The target is a glutathione peroxidase, a member of an enzyme family that reduces peroxides. The site of interest is made mostly of surface loops, with some helix and strand, and the binder is a helical miniprotein of 65 residues.

Target sequence: MAIYDYTVKDATGNPVSLEAYRGKVLLIVNTATGCGFTPQYEGLENLYQQFQAKGFEILDFPCNQFGNQAPGSNAEIQEFCQLRYHTTFKTFAKIEVNGENAEPLYQFLKTEKKGIGSAIKWNFTKFVVDRNGNIVKRFASATTPEKIADTITQLL

Starting binder sequence: RTREEFLAALRAFVEVYNKYKDSDIEIVDEAFDDFLFFVDKHFPEYLELVESNPDNLLELFERMR

Structure prediction before any mutation:
């Protein structure tokens, strides 16, 4: 399986094939709207503005599994991101990232980036994908978006 | 679920932070994620206090110990 074989749902429930992102450098992040790390949305938008024209995309997946910190509907979450942080990158439907109902994309991500005991640990875990679809780096939640910029530059 | 158990977990993180903060920040960041996961599961009343910035946890530990 390649990452482009996966399909996810946008915030309105419509399928989006990851084939649409072929050839781009991707940052895939599970997020929350009520987390101490929620201000990282500002840094994520800054990365997107800095690199989007060069073939960079951020795929944002809200997840309520950590601290129950992403409550509400997909529409409420989109409104929060747009009104509070003015994000312009794509926010998808809320998912699970751990457990038997974990999104297949996240089961793939956790397996493809080497790491025994590789469960997602907290909100704002980051995966970086190169232009060929290889998962090249996983960053912990506390690693701010600003610290990822050099990795993105090297892959662009 | 006691304050003492929380402080023991916080101390464990602080020891990792002090050992690796200048040499391998990725180890510190991963340890902080592990600490947050543990606090959420066992001491959720402390979660908001601890989740905002790992750099401040040294001061928090000194204040609470």
């Amino acid at each position: 399986m390649a990452i482009y074989d996966y399909t996810v749902k946008d915030a309105t429930g419509n399928p989006v094939s990851l084939e649409a992102y072929r050839g781009k450098v991707l940052l895939i992040v599970n997020t929350a709207t009520g987390c101490g790390f929620t201000p990282q949305y500002e840094g994520l938008e800054n990365l997107y503005q800095q690199f989007q024209a060069k073939g960079f995309e951020i795929l944002d997946f809200p997840c309520n599994q950590f601290g129950n910190q992403a409550p509400g509907s997909n529409a409420e979450i989109q409104e929060f991101c747009q009104l509070r942080y003015h994000t312009t990158f794509k926010t998808f439907a809320k998912i699970e990232v751990n457990g038997e109902n974990a999104e297949p994309l996240y089961q793939f991500l956790k397996t493809e980036k080497k790491g025994i005991g590789s469960a997602i640990k907290w909100n704002f875990t980051k995966f970086v994908v190169d232009r060929n679809g290889n998962i090249v780096k996983r960053f912990a939640s506390a690693t701010t978006p600003e610290k990822i910029a050099d990795t993105i530059t090297q892959l662009l | 679920r006691t304050r003492e158990e929380f402080l023991a977990a916080l101390r464990a993180f602080v020891e990792v932070y002090n050992k690796y903060k200048d040499s391998d920040i990725e180890i510190v960041d991963e340890a902080f994620d592990d600490f947050l996961f543990f606090v959420d599961k066992h001491f959720p009343e402390y979660l908001e206090l601890v989740e905002s910035n790992p750099d401040n946890l040294l001061e928090l530990f000194e204040r609470m110990r």

Nothing here comes from measurement; every structure and outcome is predicted. Each variant is made from and compared with the working design, the best so far.

Does binding get better or worse with I25P/F43Y/E51D? Binder I25 and F43 have no steady partners, while E51 lies against target C35 and G36 and hydrogen-bonds to Q69 and the G36 backbone. Most likely neither, so the starting design stays. D51 keeps the hydrogen bonds without the packing, which suggests that a shorter acid can serve here.

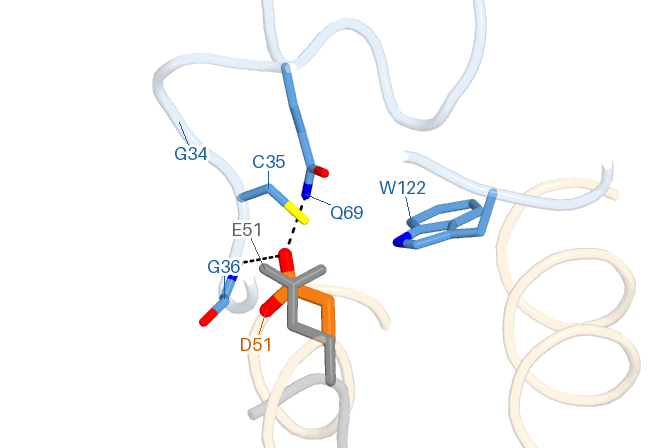
E51D near target C35, G36 and Q69, with the old side chain gray, the new one orange and target residues blue. The close-ups each come from a single predicted structure, whose polar contacts are dashed; the text counts only contacts that most of the models share.

What happens when the binder carries D33I/F37M/S52N? Its D33 rests on target A140 and S141 and hydrogen-bonds to S141, its F37 meets target F66 and K121, and S52 has no steady contact. Binding probably deteriorates. No reliable bound arrangement emerges, but isoleucine cannot reproduce aspartate's hydrogen bonds, and losing the aromatic ring may also matter.

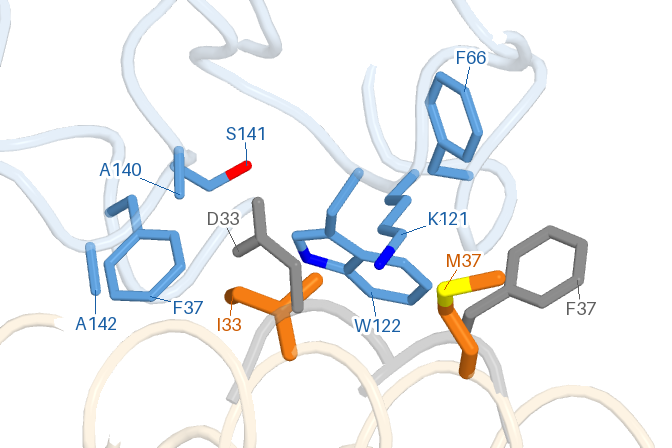
D33I/F37M with target F66, K121, A140 and S141.

What's the verdict on L36W/D40L? Both original residues lean on target W122, and L36 also touches target F37. Unfavorable, with weaker binding predicted. The new contacts are uncertain; tryptophan may be too bulky, or the site may miss the polar aspartate.

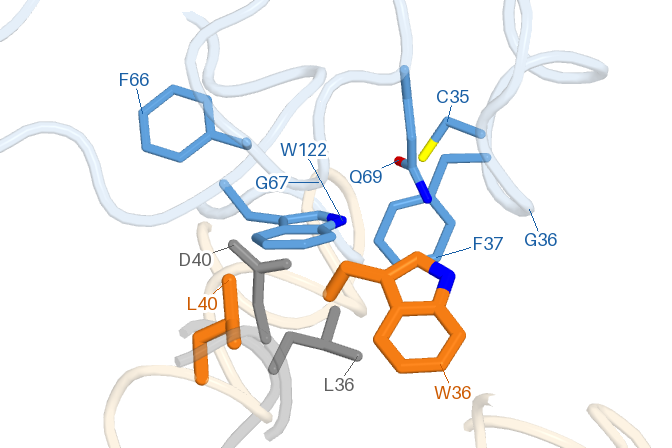
L36W/D40L laid onto the earlier design's pose, near target F37, G67 and W122.

Is binding better or worse with D34L/E51D/S52G? Binder D34 forms a salt bridge with target K121, E51 reaches target C35, G36 and Q69, and S52 lacks a regular partner. Worse, most likely, with no dependable placement. Since E51D is tolerated in the first variant, the lost charge pair is a plausible cause.

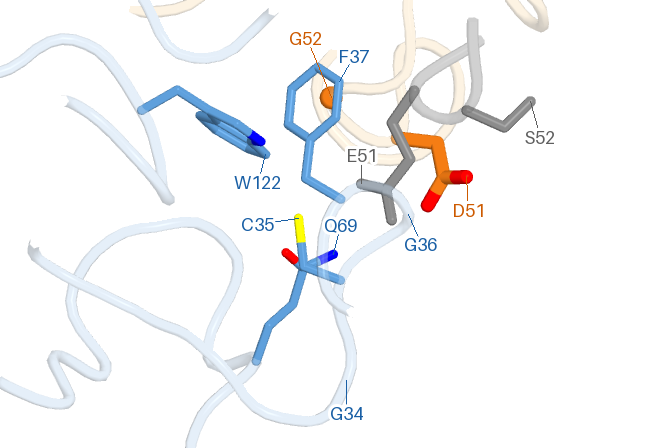
E51D/S52G beside target G36, F37 and Q69.

How does binding respond to I25E/L57S? Neither binder residue starts with a steady target contact. Binding probably improves, and this becomes the working design. E25, on the binder's second helix, forms a salt bridge with target K147, while S57 stays out of the interface. The new charge pair is the likelier explanation, although neither substitution is tested alone.

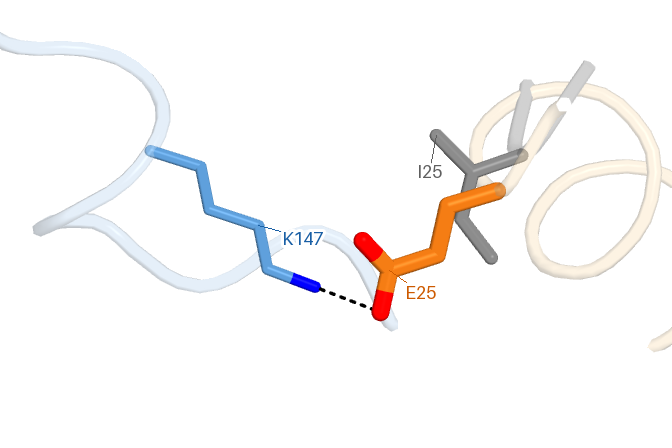
I25E with target K147.

What's the verdict on E25R/D33R/D40E? Binder E25 pairs with target K147, and D33 hydrogen-bonds to target S141 while touching K121 and A140. Binder D40 meets target W122 and hydrogen-bonds to the G67 backbone. Unfavorable, with far weaker binding expected. The placement is unresolved, but arginines facing target lysines would plausibly replace attraction with repulsion.

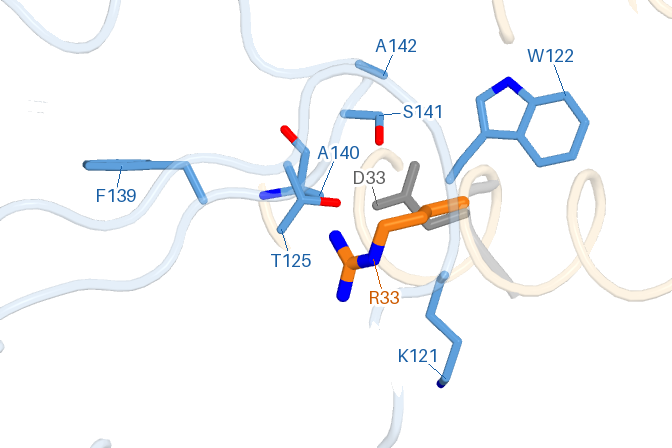
D33R laid onto the earlier design's pose, near target K121, A140 and S141.

Can you tell whether binding to the target gets worse or better with the F37Q/L47H variant? Binder F37 lies against target F66 and K121, and binder L47 against target W122. Far worse, most likely. No trustworthy complex results, perhaps because polar side chains cover these aromatic surfaces poorly.

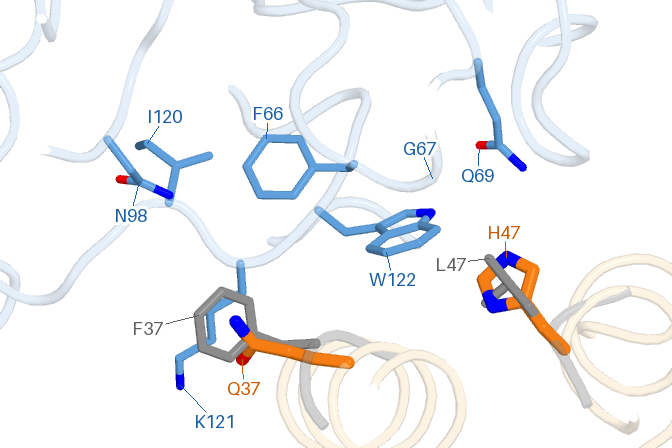
F37Q/L47H with target F66, K121 and W122.

What happens with D33S/L36Y? Binder D33 hydrogen-bonds to target S141, and L36 nestles against target F37 and W122. Binding probably deteriorates sharply. The new contacts cannot be assigned; serine can hydrogen-bond but lacks aspartate's reach and charge, and tyrosine may crowd the space leucine fills.

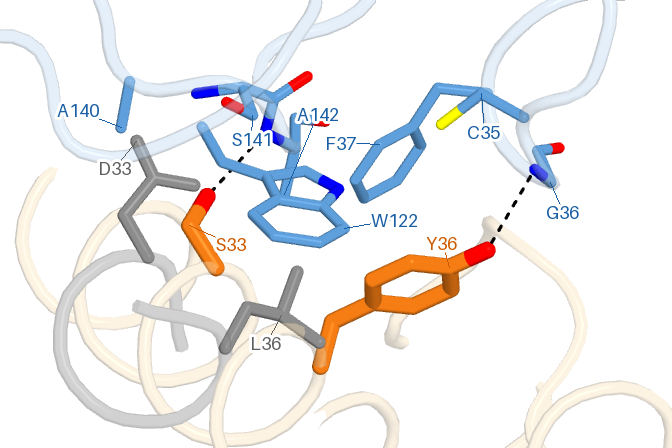
D33S/L36Y among target F37, W122 and S141.

What's the verdict on D33P/D34L? These binder aspartates hold target S141 and K121, respectively. Unfavorable: predicted binding weakens, and the binder has no clear position. Both acids are gone, and proline may also distort the helix.

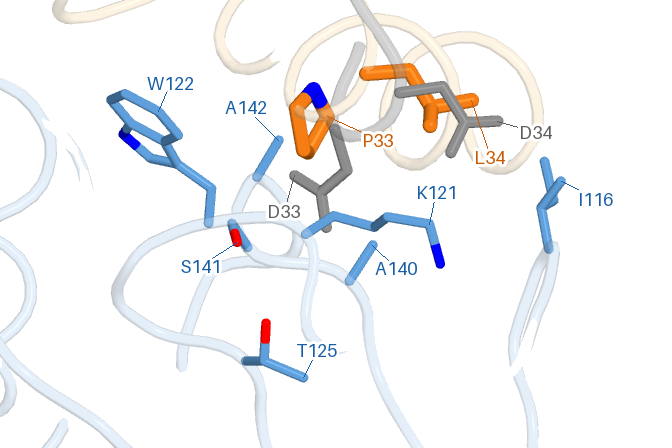
D33P/D34L near target I116, K121 and S141.

Is binding better or worse with D29I/L36S? Binder D29 touches target A142 and hydrogen-bonds to T143, while binder L36 contacts target F37 and W122. Much worse, most likely. The geometry is uncertain, but isoleucine offers no side-chain hydrogen bond and serine little hydrophobic surface, so either could contribute.

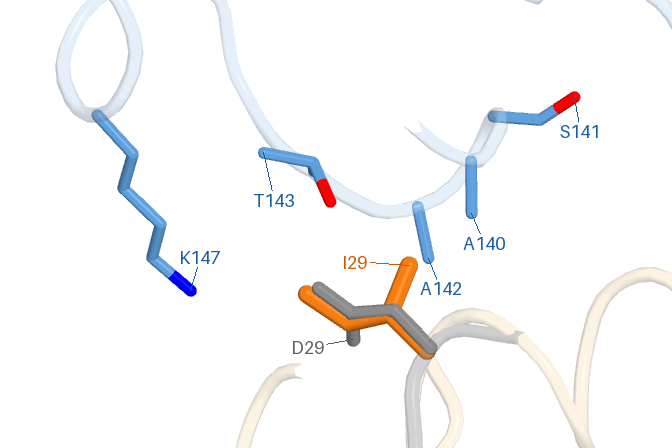
D29I laid onto the earlier design's pose, beside target A142 and T143.

What happens when the binder carries D29Y/D34Y? Its D29 engages target A142 and T143, and its D34 pairs with target K121. Binding probably stays level, and the working design is retained. Y29 lies on target A142 and T143 and hydrogen-bonds to K147, while Y34 covers target I116 and K121. Binder E30 also reaches I116, and binder E26 trades its salt bridge with target K137 for hydrogen bonds to A140 and T143. These gains may offset the losses.

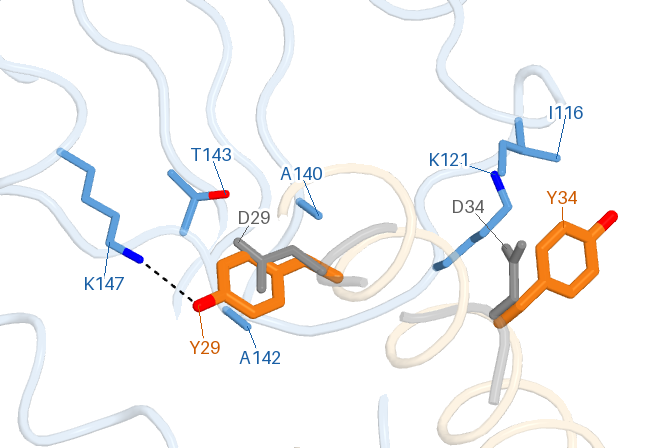
D29Y/D34Y with target I116, K121, T143 and K147.

What's the verdict on F37E/L47F? Binder F37 sits against target F66 and K121, and L47 touches target W122. Unfavorable, with much weaker binding predicted and no settled arrangement. Burying a charge beside F66 may be costly, and phenylalanine may fit poorly in leucine's place.

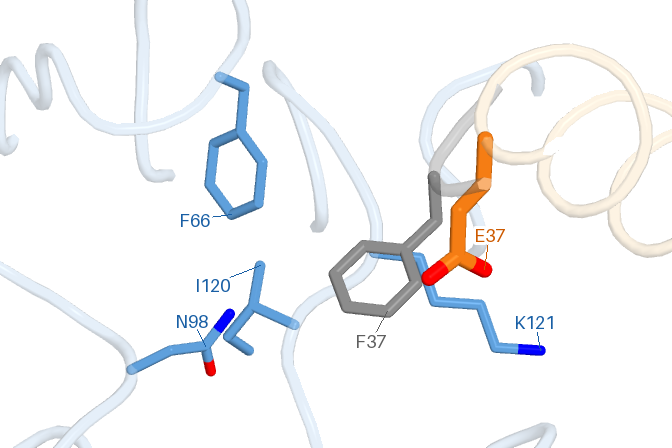
F37E near target F66 and K121.

Does binding get better or worse with D29N/E51D? Binder D29 contacts target A142 and T143, and E51 hydrogen-bonds to target G36 and Q69. Better, most likely, and both substitutions join the working design. N29 keeps the old contacts, whereas D51 has no steady ones. Binder E26 leaves target K137 to rest on F139 and hydrogen-bond to T143 and the A140 backbone. That shift may help, since the substituted residues' own contacts do not explain the gain.

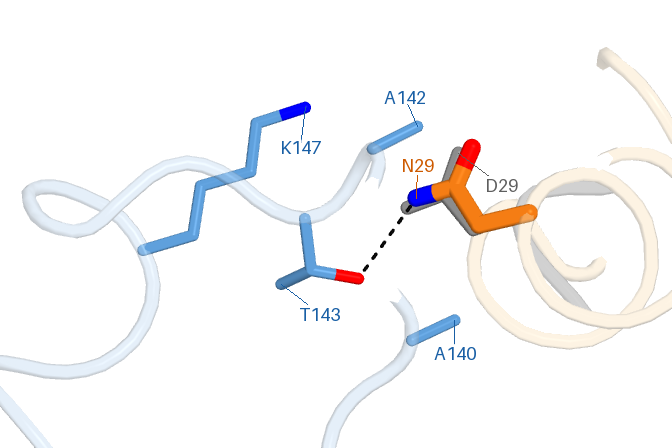
D29N beside target A140, A142 and T143.

How does binding respond to D33L/L36V? Binder D33 hydrogen-bonds to the side chain and backbone of target S141, and L36 meets target F37 and W122. Binding probably deteriorates greatly. No convincing placement emerges; leucine cannot supply those hydrogen bonds, and valine may fall short of the rings.

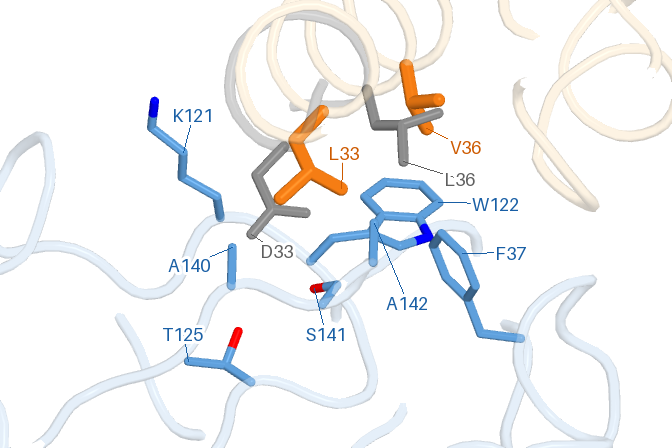
D33L/L36V with target F37, W122 and S141.

What's the verdict on F32H/S52G/N53S? Binder F32 touches target F37, S52 now lies on target G36 and F37 and hydrogen-bonds to the G36 backbone, and N53 has no steady partner. Favorable: predicted binding improves, and all three are carried forward. The new residues only graze target F37, with G52 also brushing G36, but binder D51 gains hydrogen bonds to Q69 and the G36 backbone. A more flexible loop may let it settle there, though no single substitution can take the credit.

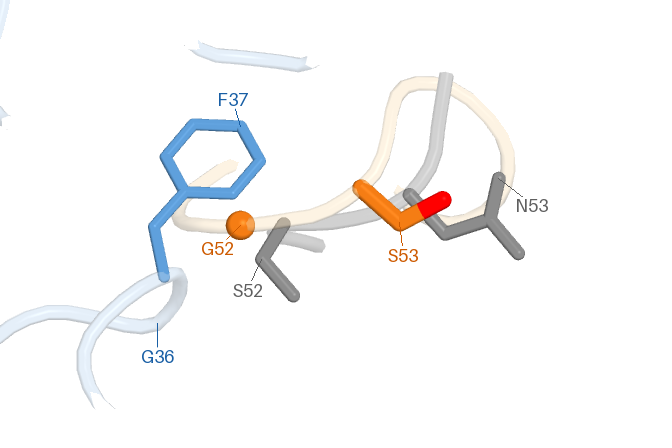
S52G/N53S next to target G36 and F37.

Is binding better or worse with K19R/K21R/M64L? None of these binder residues steadily contacts the target. Most likely neither, so the working design stands. The replacements are conservative and also remain outside the interface, which may explain the result.

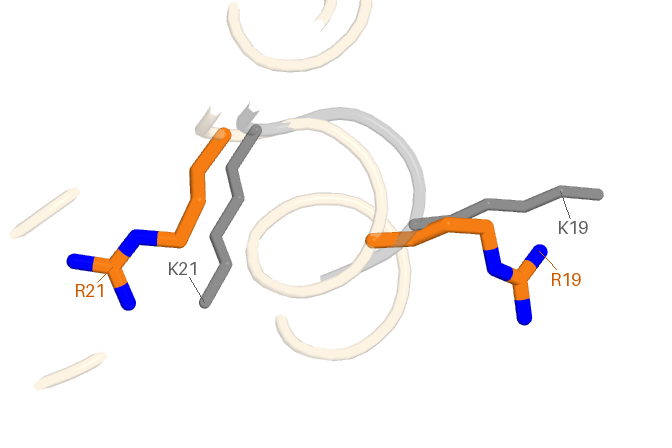
K19R/K21R, with no target residue close enough to draw.

What happens with N18L/H42N? Binder N18 and H42 both lack lasting target contacts. Binding probably stays level, and the variant is set aside. Neither new residue engages the target, so the interface presumably changes little.

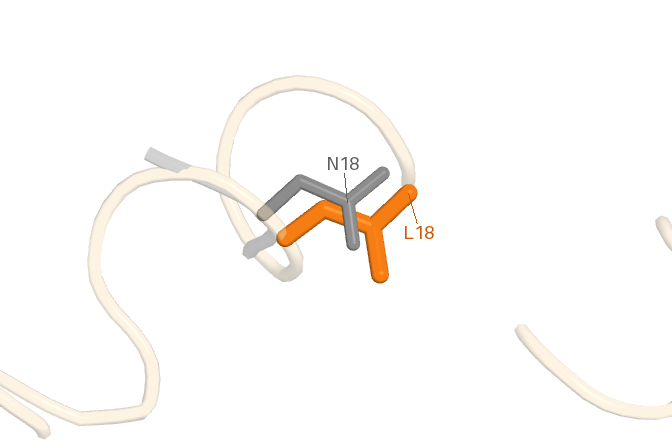
N18L, with no target residue near enough to show.

The best design overall carries I25E/D29N/F32H/E51D/S52G/N53S/L57S. It is predicted to bind far better than the start, with a confidently modelled interface.

Final binder sequence: RTREEFLAALRAFVEVYNKYKDSDEEIVNEAHDDFLFFVDKHFPEYLELVDGSPDNSLELFERMR

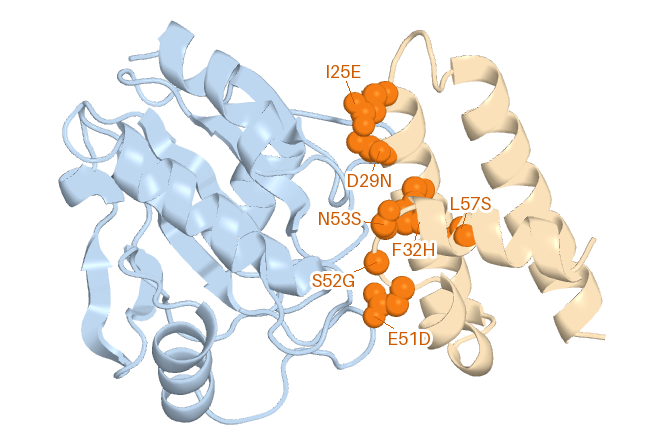
The whole final complex, with the target pale blue, the binder pale orange and side chains that differ from the start as orange spheres.

For this target, the predictions favor a hydrophobic patch bordered by polar contacts, mostly on the binder's second helix. Binder L36 and L47 cover target W122, and binder F37 meets target F66 and K121. Acids suit binder positions 25 and 34, opposite target K147 and K121, and position 33, opposite S141. Binder E26 and N29 hydrogen-bond to target T143, D40 to the target G67 backbone, and D51, followed by small loop residues, to target G36 and Q69. Positions 29 and 34 allow some latitude, accepting tyrosines together.

The predictions argue against replacing binder D33, resizing L36, making binder F37 and L47 polar, or putting positive charges opposite the target's lysines. These warnings come from combined substitutions, so each position's share remains an inference.